# Antibody Fv design against an Actinomycetes helix-turn-helix domain-containing protein

Target sequence: MNSERLSGLGLEPVLTTSELAEYLGVHVQAIYDLRTDGRGPAGMRVGREIRYRVSDVIRWLDGIHESQAVPAFGGEA

Starting heavy (HC) and light (LC) chains, each numbered sequentially: VH: QVQLQQPGAEVVKPGASVRLSCKASGYTFARHKMNWVKQRPGQGLEWIGNIFTRFNRINHNEKFKSKATLTADTSSSTAYMQLSSLTSDDSAVYYCAREDTDYGDLDYWGQGTTLTVSS VL: DVQMTQSPASLSVSVGETVTITCRASENISIMLAWYQQKQGKSPQLLVYAASNLEAGVPSRFSGSGSGTQYSLKINSLQSEDFGSYYCQHIYNDPYTFGSGTKLEIK

Structure prediction before any mutation:
Amino acid sequence: MNSERLSGLGLEPVLTTSELAEYLGVHVQAIYDLRTDGRGPAGMRVGREIRYRVSDVIRWLDGIHESQAVPAFGGEA
Amino acid sequence: QVQLQQPGAEVVKPGASVRLSCKASGYTFARHKMNWVKQRPGQGLEWIGNIFTRFNRINHNEKFKSKATLTADTSSSTAYMQLSSLTSDDSAVYYCAREDTDYGDLDYWGQGTTLTVSS
Amino acid sequence: DVQMTQSPASLSVSVGETVTITCRASENISIMLAWYQQKQGKSPQLLVYAASNLEAGVPSRFSGSGSGTQYSLKINSLQSEDFGSYYCQHIYNDPYTFGSGTKLEIK
């Protein structure tokens, strides 16, 4: 069942670990490391399979922006 | 019920090219990388490369980058490997193998195609 | 590239014995290692994924272990159907190289 049919059922698409790794340009081990450290997107276990909702990946991406060192901005305020 | 079907044998002349096929069934073809593995008679396994059809991403063992071209046809659920400029060193069994989506292991293997490069 | 050193190259043993096959990686592969069995004239079959997890249908006399650079496959109480060749493979980074193999023969 493709993503268009899932949307018709009101179900959002999910990614596998290899799909998420490919999207981020990393090896799957990096996804596992993030998961083990609690720093990765929320995942769902279905047996030995791991799935990631696209909405959870987006939320995670929004939350992982590196901080900027901007003391000059804080000094001006 | 995952199955990977490969032709049993191919005989080709030196200097020619050959395209080996691997027809998949029983799973969502584009969601799994397809791997190719070479085994010369009495020898071990050599990883050639893989293809991730969903992203059109190909990774090669550098040793095989100029020898092997990996493609796939999602509509027929078939992976292909073209081997060019064939020599006797290319005579081997070539396996296709499905990659697990999460751990990267090769969980299902084809029966292999025995390629003979002979004058 | 990660180099995989597999040992021994061959082993002559009797049914009922316990064997251990080892793979050493040239750098940390973080348990990204699989074990395969290949019987004479057949395709390889997955035995162990992620270093220590048995594939479904694999008898419990097989076990995988290890971390970092050193990994082992152990076969307890060898059966006649266990003779053949065994390969490790790392799946840490490209190229996903195999060990050179271990041929397990009847003594």

All structures and effects on binding described here are computed, not measured.

## 1. HC F52Y, Y103R and D105E

HC F52 rests against target S18, E19 and E22, HC Y103 lies on target Y32, and HC D105 forms a salt bridge with target R48. Mutating all three is predicted to impair binding severely. No reliable pose emerges, so the loss cannot be traced to any contact, and the starting design remains the incumbent.

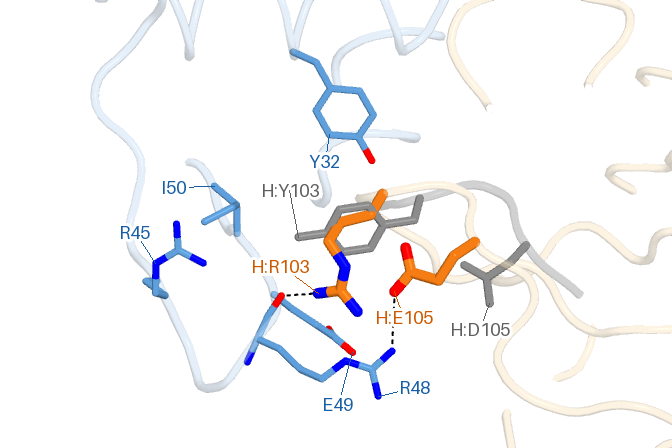
HC Y103R and D105E near target Y32, R48 and E49, with old side chains in gray, new ones in orange and target residues in blue. Throughout, dashed lines are the polar contacts of just the one model drawn; the description keeps to bonds found in a majority of the models.

## 2. HC R31G and F52Y

F52Y is now paired with a mutation at HC R31, which forms a salt bridge with target E19 and a hydrogen bond to the target V14 backbone. This variant is also predicted to impair binding greatly and is dropped. Its placement is again uncertain. Glycine cannot replace arginine's interactions, but F52Y, common to both variants so far, is also suspect.

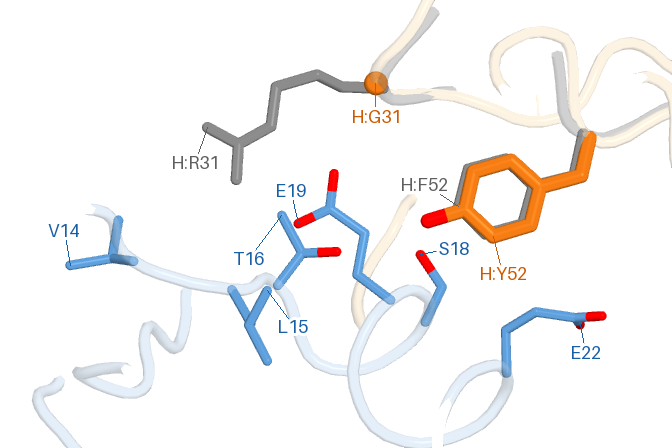
HC R31G and F52Y, overlaid on the earlier design's pose, near target V14, S18, E19 and E22.

## 3. HC T53A and LC M32F

HC T53 has no stable target contact, while LC M32 leans on target Q29. The pair is predicted to improve binding, and this variant becomes the incumbent.

HC A53 stays clear of the target, but LC F32 covers target V28, Q29 and Y32. A broad ring plausibly suits this largely nonpolar helical patch, though T53A may contribute indirectly. The gain comes despite lost hydrogen bonds from HC T101 to target S18 and from HC D102 to the target T17 backbone, and a lost salt bridge between HC D102 and target R51.

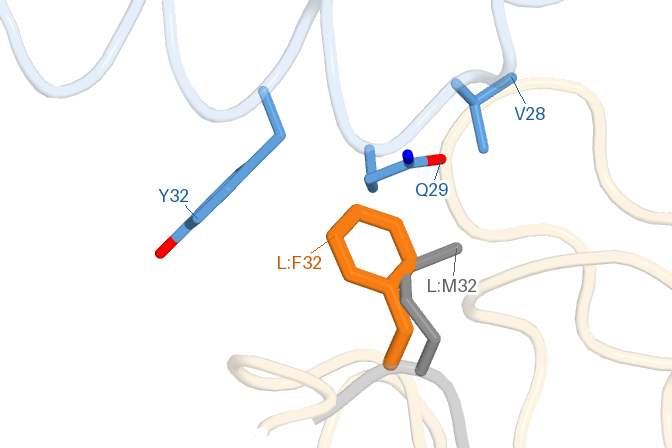
LC M32F beside target V28, Q29 and Y32.

## 4. HC Y103F and LC Y49F

HC Y103 contacts target Y32, and framework residue LC Y49 both touches and hydrogen-bonds to target R48. Removing their hydroxyls is predicted to leave binding essentially unchanged, so the incumbent stays. HC F103 still meets target Y32, suggesting that the ring suffices there. LC F49 loses steady contact with the target at no evident cost.

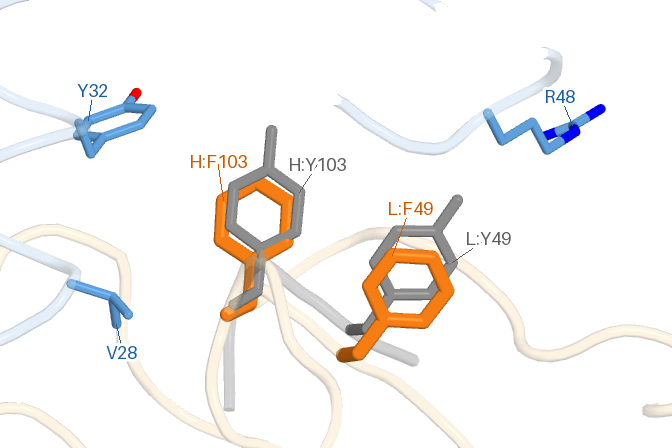
HC Y103F and LC Y49F with target V28, Y32 and R48.

## 5. HC H32Y and LC D94Y

Neither HC H32 in CDR-H1 nor LC D94 in CDR-L3 touches the target consistently. Tyrosines at both positions are predicted to improve binding and are carried forward. HC Y32 grazes target E49 and R51, and LC Y94 settles against target H27. Larger aromatics probably extend the interface, although their separate contributions are unknown.

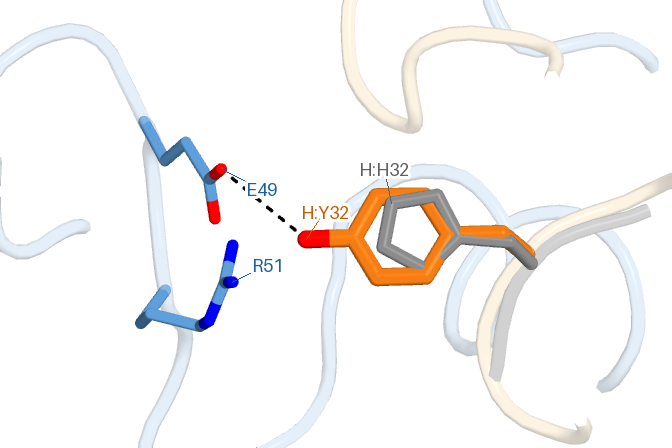
HC H32Y near target E49 and R51.

## 6. HC D100G, G104A and D105E

In CDR-H3, HC D100 forms a salt bridge with target R48, HC D105 only brushes that arginine, and HC G104 has no steady contact. Together the mutations are predicted to improve binding, giving a new incumbent.

HC G100 gives up the salt bridge and HC E105 takes it over, while HC A104 lightly touches target H27 and V28. The longer acid may reach the arginine more comfortably. D105E also appeared in variant 1, so it is evidently tolerable in at least this setting.

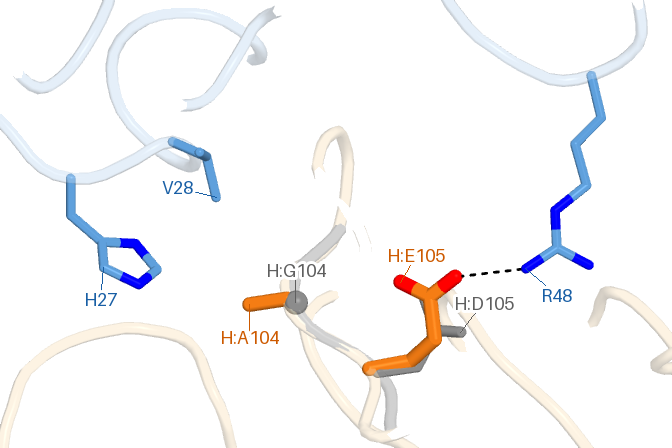
HC G104A and D105E with target H27, V28 and R48.

## 7. HC D102T, HC D107M and LC Y92F

HC D102 hydrogen-bonds to target T17 and the backbone of target I50, and HC D107 has no stable contact. LC Y92 rests on target Q29, its backbone bonding to target H27. The variant is predicted to impair binding sharply and is rejected.

HC T102 keeps both hydrogen bonds and adds bonds to target E49, LC F92 retains its contacts, and HC M107 skims target R48. However, HC E105 now lies near the like-charged target E49, and LC I91 loses its backbone bond to target H27. These shifts, or the removal of two acids near target arginines, may outweigh the new bonds.

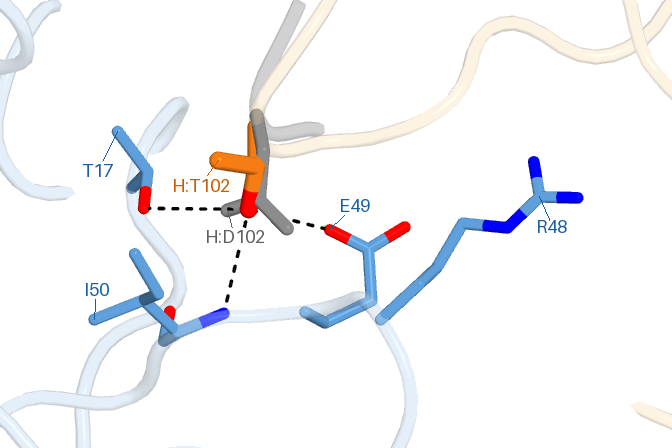
HC D102T among target T17, R48, E49 and I50.

## 8. HC D107Q, LC I31F and LC Y49W

LC I31 sits against target Y32 and LC Y49 against target R48, while HC D107 makes no lasting contact. These mutations are predicted to impair binding, and none is kept. LC F31 only grazes target Y32, LC W49 stays on target R48, and HC Q107 just reaches that arginine. The larger rings add no contacts and may fit less well.

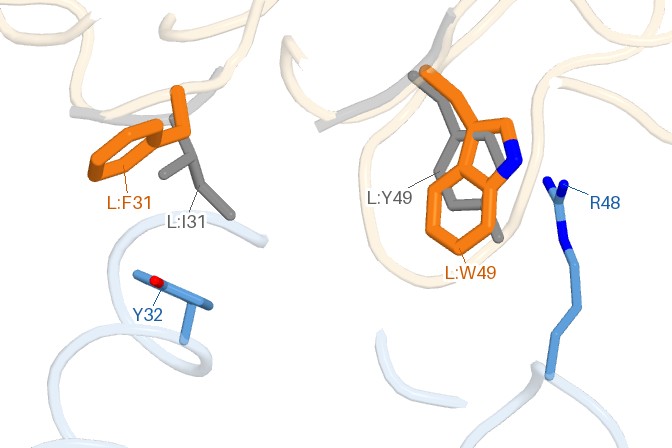
LC I31F and Y49W beside target Y32 and R48.

## 9. HC A104M and LC N93H

HC A104 lightly touches target H27 and V28, and LC N93 brushes target H27. Their replacement is predicted to impair binding, leaving the incumbent in place. LC H93 remains peripheral. HC M104 presses on target V28, but LC F32 loses that valine and LC I91 loses its bond to target H27. Methionine may crowd a space its neighbours already use.

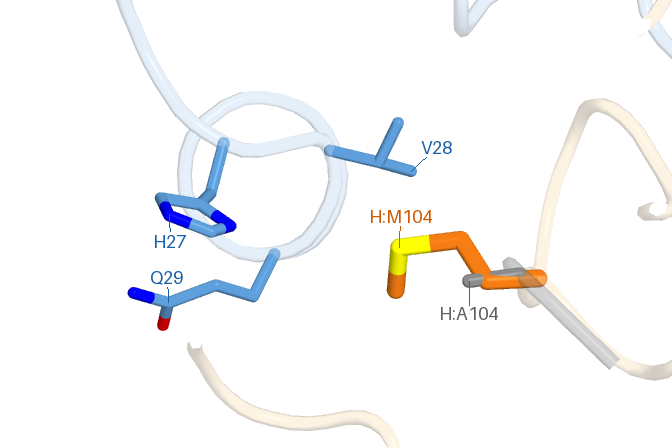
HC A104M next to target H27, V28 and Q29.

## 10. HC F55V and Y103R

HC F55 spans target E19 and E22, and HC Y103 lies against target Y32. Swapping out both rings is predicted to impair binding substantially, so the variant is discarded.

HC V55 reaches only target E22, while HC R103 still contacts target Y32. HC K33 gains a salt bridge to target E22, but LC I91 loses its bond to target H27. Reduced aromatic packing is a plausible cause, consistent with Y103R also appearing in variant 1 and Y103F being tolerated.

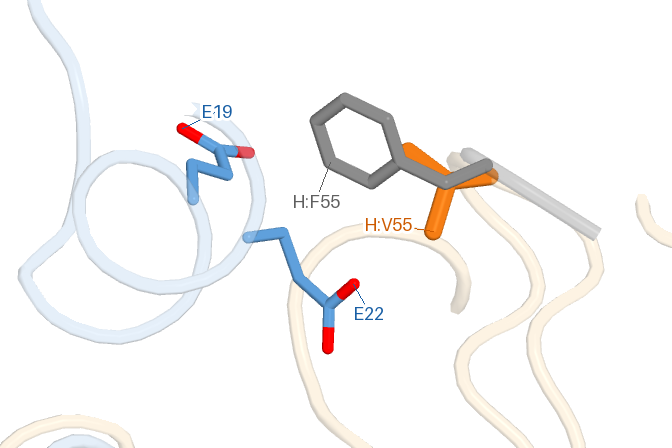
HC F55V beside target E19 and E22.

## 11. HC A104S, LC I31V and LC F32Q

HC A104 skims target H27 and V28, LC I31 contacts target Y32, and LC F32 covers target V28, Q29 and Y32. The combination is predicted to impair binding heavily and is set aside.

LC V31 keeps its contact, HC S104 grazes only target V28, and LC I91 again loses its hydrogen bond. LC Q32 retains just target Q29, like the original methionine, making the missing ring the likeliest cause.

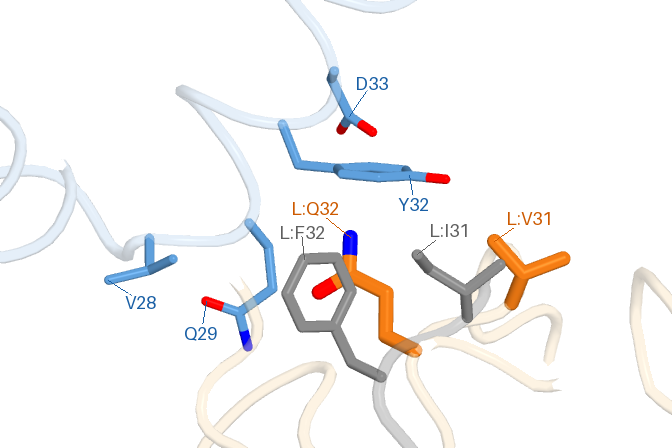
LC I31V and F32Q with target V28, Q29, Y32 and D33.

## 12. HC D102T and LC Y92F

This repeats variant 7 without D107M, again altering HC D102 at target T17 and I50, and LC Y92 at target H27 and Q29. The pair is predicted to impair binding, though less drastically, and is not adopted.

LC F92 preserves its contacts. HC T102 still touches target I50 but trades the aspartate's hydrogen bonds for one to target E49. Since those bonds survived in variant 7, the lost charge is the more consistent explanation, though Y92F is not cleared. The comparison also suggests that D107M added harm.

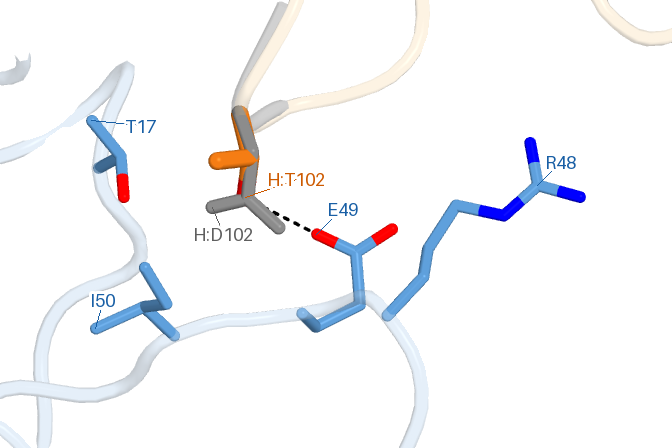
HC D102T with target T17, R48, E49 and I50.

## 13. HC Y32T and R57L

In the incumbent, HC Y32 hydrogen-bonds to target E49, and HC R57 lies along target E22 in a salt bridge. Mutating both is predicted to impair binding markedly, and the incumbent holds. HC T32 loses contact, and HC L57 touches target E22 without pairing with its charge. HC K33 picks up a salt bridge to that glutamate, apparently too little to offset the two lost polar interactions.

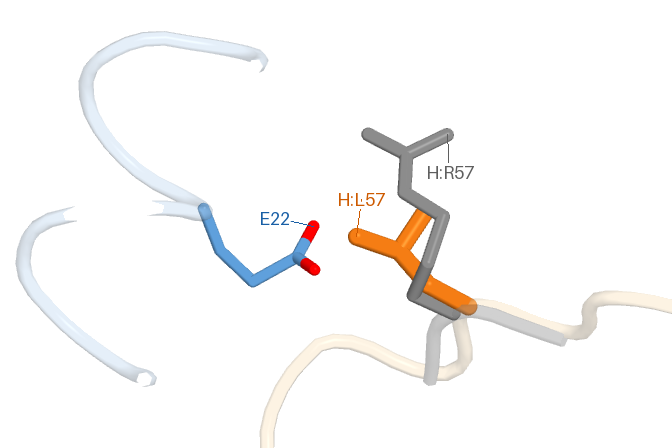
HC R57L beside target E22.

## 14. HC A30I and LC N93K

HC A30 has no steady target contact, and LC N93 only brushes target H27. Binding is predicted to stay about the same, so neither mutation is kept. HC I30 remains off the target and LC K93 remains marginal, as expected for tolerant positions at the rim.

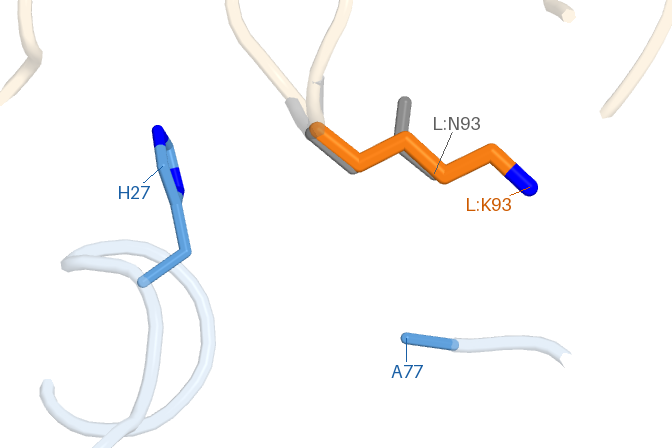
LC N93K with target H27 and A77.

## 15. HC D107Q and LC I31V

HC D107 lacks a stable contact, and LC I31 rests on target Y32. The variant is predicted to have little effect on binding and does not displace the incumbent. HC Q107 gains a hydrogen bond to target R48, and LC V31 keeps its contact. This apparent tolerance points toward the enlarged rings in variant 8, and toward F32Q or A104S in variant 11, as the sources of those losses.

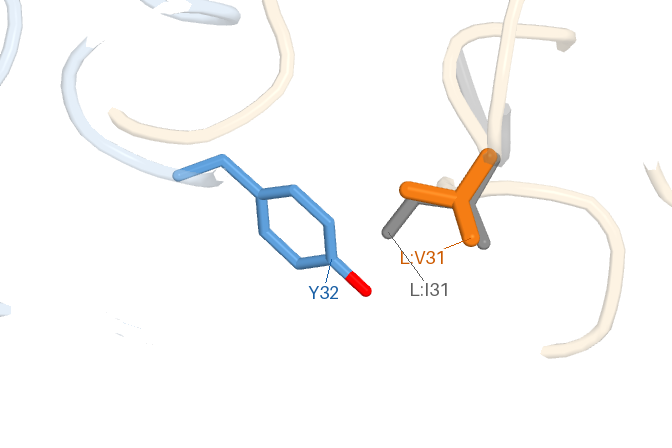
LC I31V against target Y32.

## 16. HC R57N, LC F32L and LC Y94S

HC R57 pairs with target E22, LC F32 spans target V28, Q29 and Y32, and LC Y94 rests on target H27. Replacing all three is predicted to impair binding strongly, and the variant is dropped.

HC N57 offers target E22 a hydrogen bond in place of the salt bridge. LC L32 reaches only target Q29, LC S94 hardly meets target H27, and LC Y92 loses its backbone bond to that histidine. Any of these could matter, but leucine's reduced coverage suggests that LC position 32 needs a ring's breadth as well as hydrophobicity.

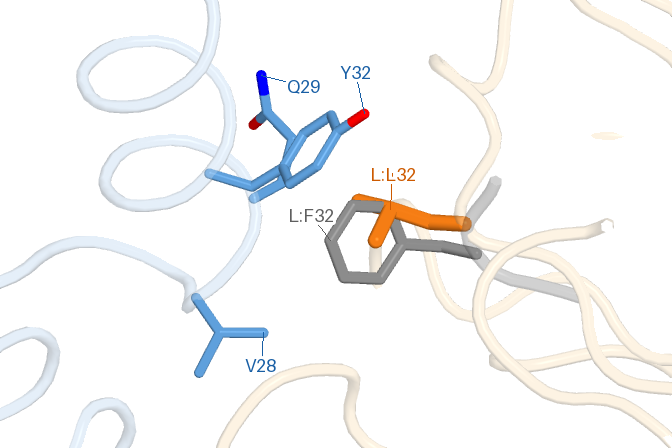
LC F32L with target V28, Q29 and Y32.

## 17. HC F52Y and T101L

HC F52 lies against target S18, E19 and E22. HC T101 contacts target T16 and shares a backbone hydrogen bond with target S18. The two mutations are predicted to impair binding and are not retained.

HC L101 keeps both interactions, and HC Y52 adds hydrogen bonds to target S18 and the E19 backbone while packing less on E19. The contacts do not clearly explain the loss. Every variant containing F52Y fares worse, although it is never tested alone.

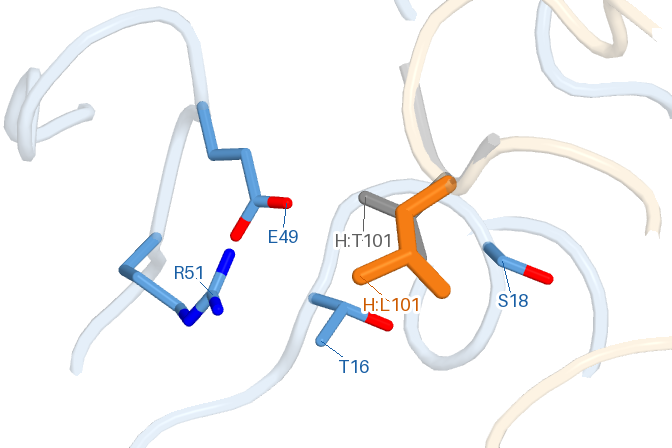
HC T101L among target T16, S18, E49 and R51.

## Final design

The best design is variant 6, carrying HC H32Y, T53A, D100G, G104A and D105E with LC M32F and D94Y. Its interface is confidently modelled, and these mutations are predicted to improve binding greatly over the start.

Final sequences: VH: QVQLQQPGAEVVKPGASVRLSCKASGYTFARYKMNWVKQRPGQGLEWIGNIFARFNRINHNEKFKSKATLTADTSSSTAYMQLSSLTSDDSAVYYCAREGTDYAELDYWGQGTTLTVSS VL: DVQMTQSPASLSVSVGETVTITCRASENISIFLAWYQQKQGKSPQLLVYAASNLEAGVPSRFSGSGSGTQYSLKINSLQSEDFGSYYCQHIYNYPYTFGSGTKLEIK

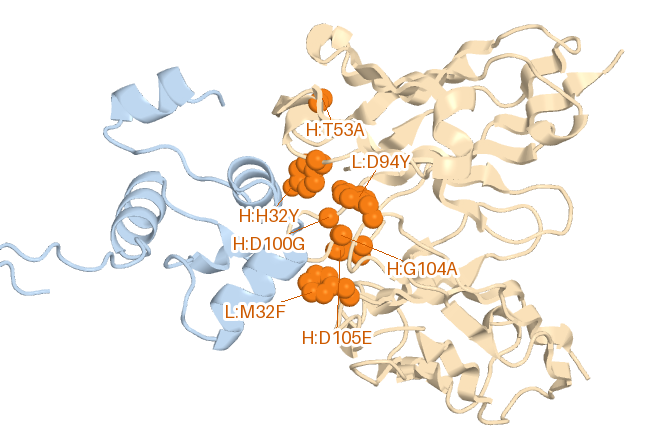
The final complex, with the target in pale blue, the binder in pale orange and mutated side chains as orange spheres.

## What the target wants

At the acidic helix face bearing target E19 and E22, the predictions favor arginines at HC 31, 54 and 57 alongside phenylalanines at HC 52 and 55. Around target T17 and the R48–I50 stretch, they favor HC D102 for hydrogen bonding, HC Y32 facing target E49, and the acids HC E105 and LC E55 paired with target R48.

Target H27, V28, Q29 and Y32 appear to suit aromatic cover from LC F32, LC Y94 and a tyrosine or phenylalanine at HC 103. A small alanine at HC 104 and isoleucine or valine at LC 31 fit beside them.

The predictions disfavor removing these rings or charges, adding a hydroxyl at HC 52, and adding bulk at HC 104 or at LC 31 and 49. Extra hydrogen bonds alone are no reliable sign of improvement. Because mutations were always combined, these single-position preferences remain inferences.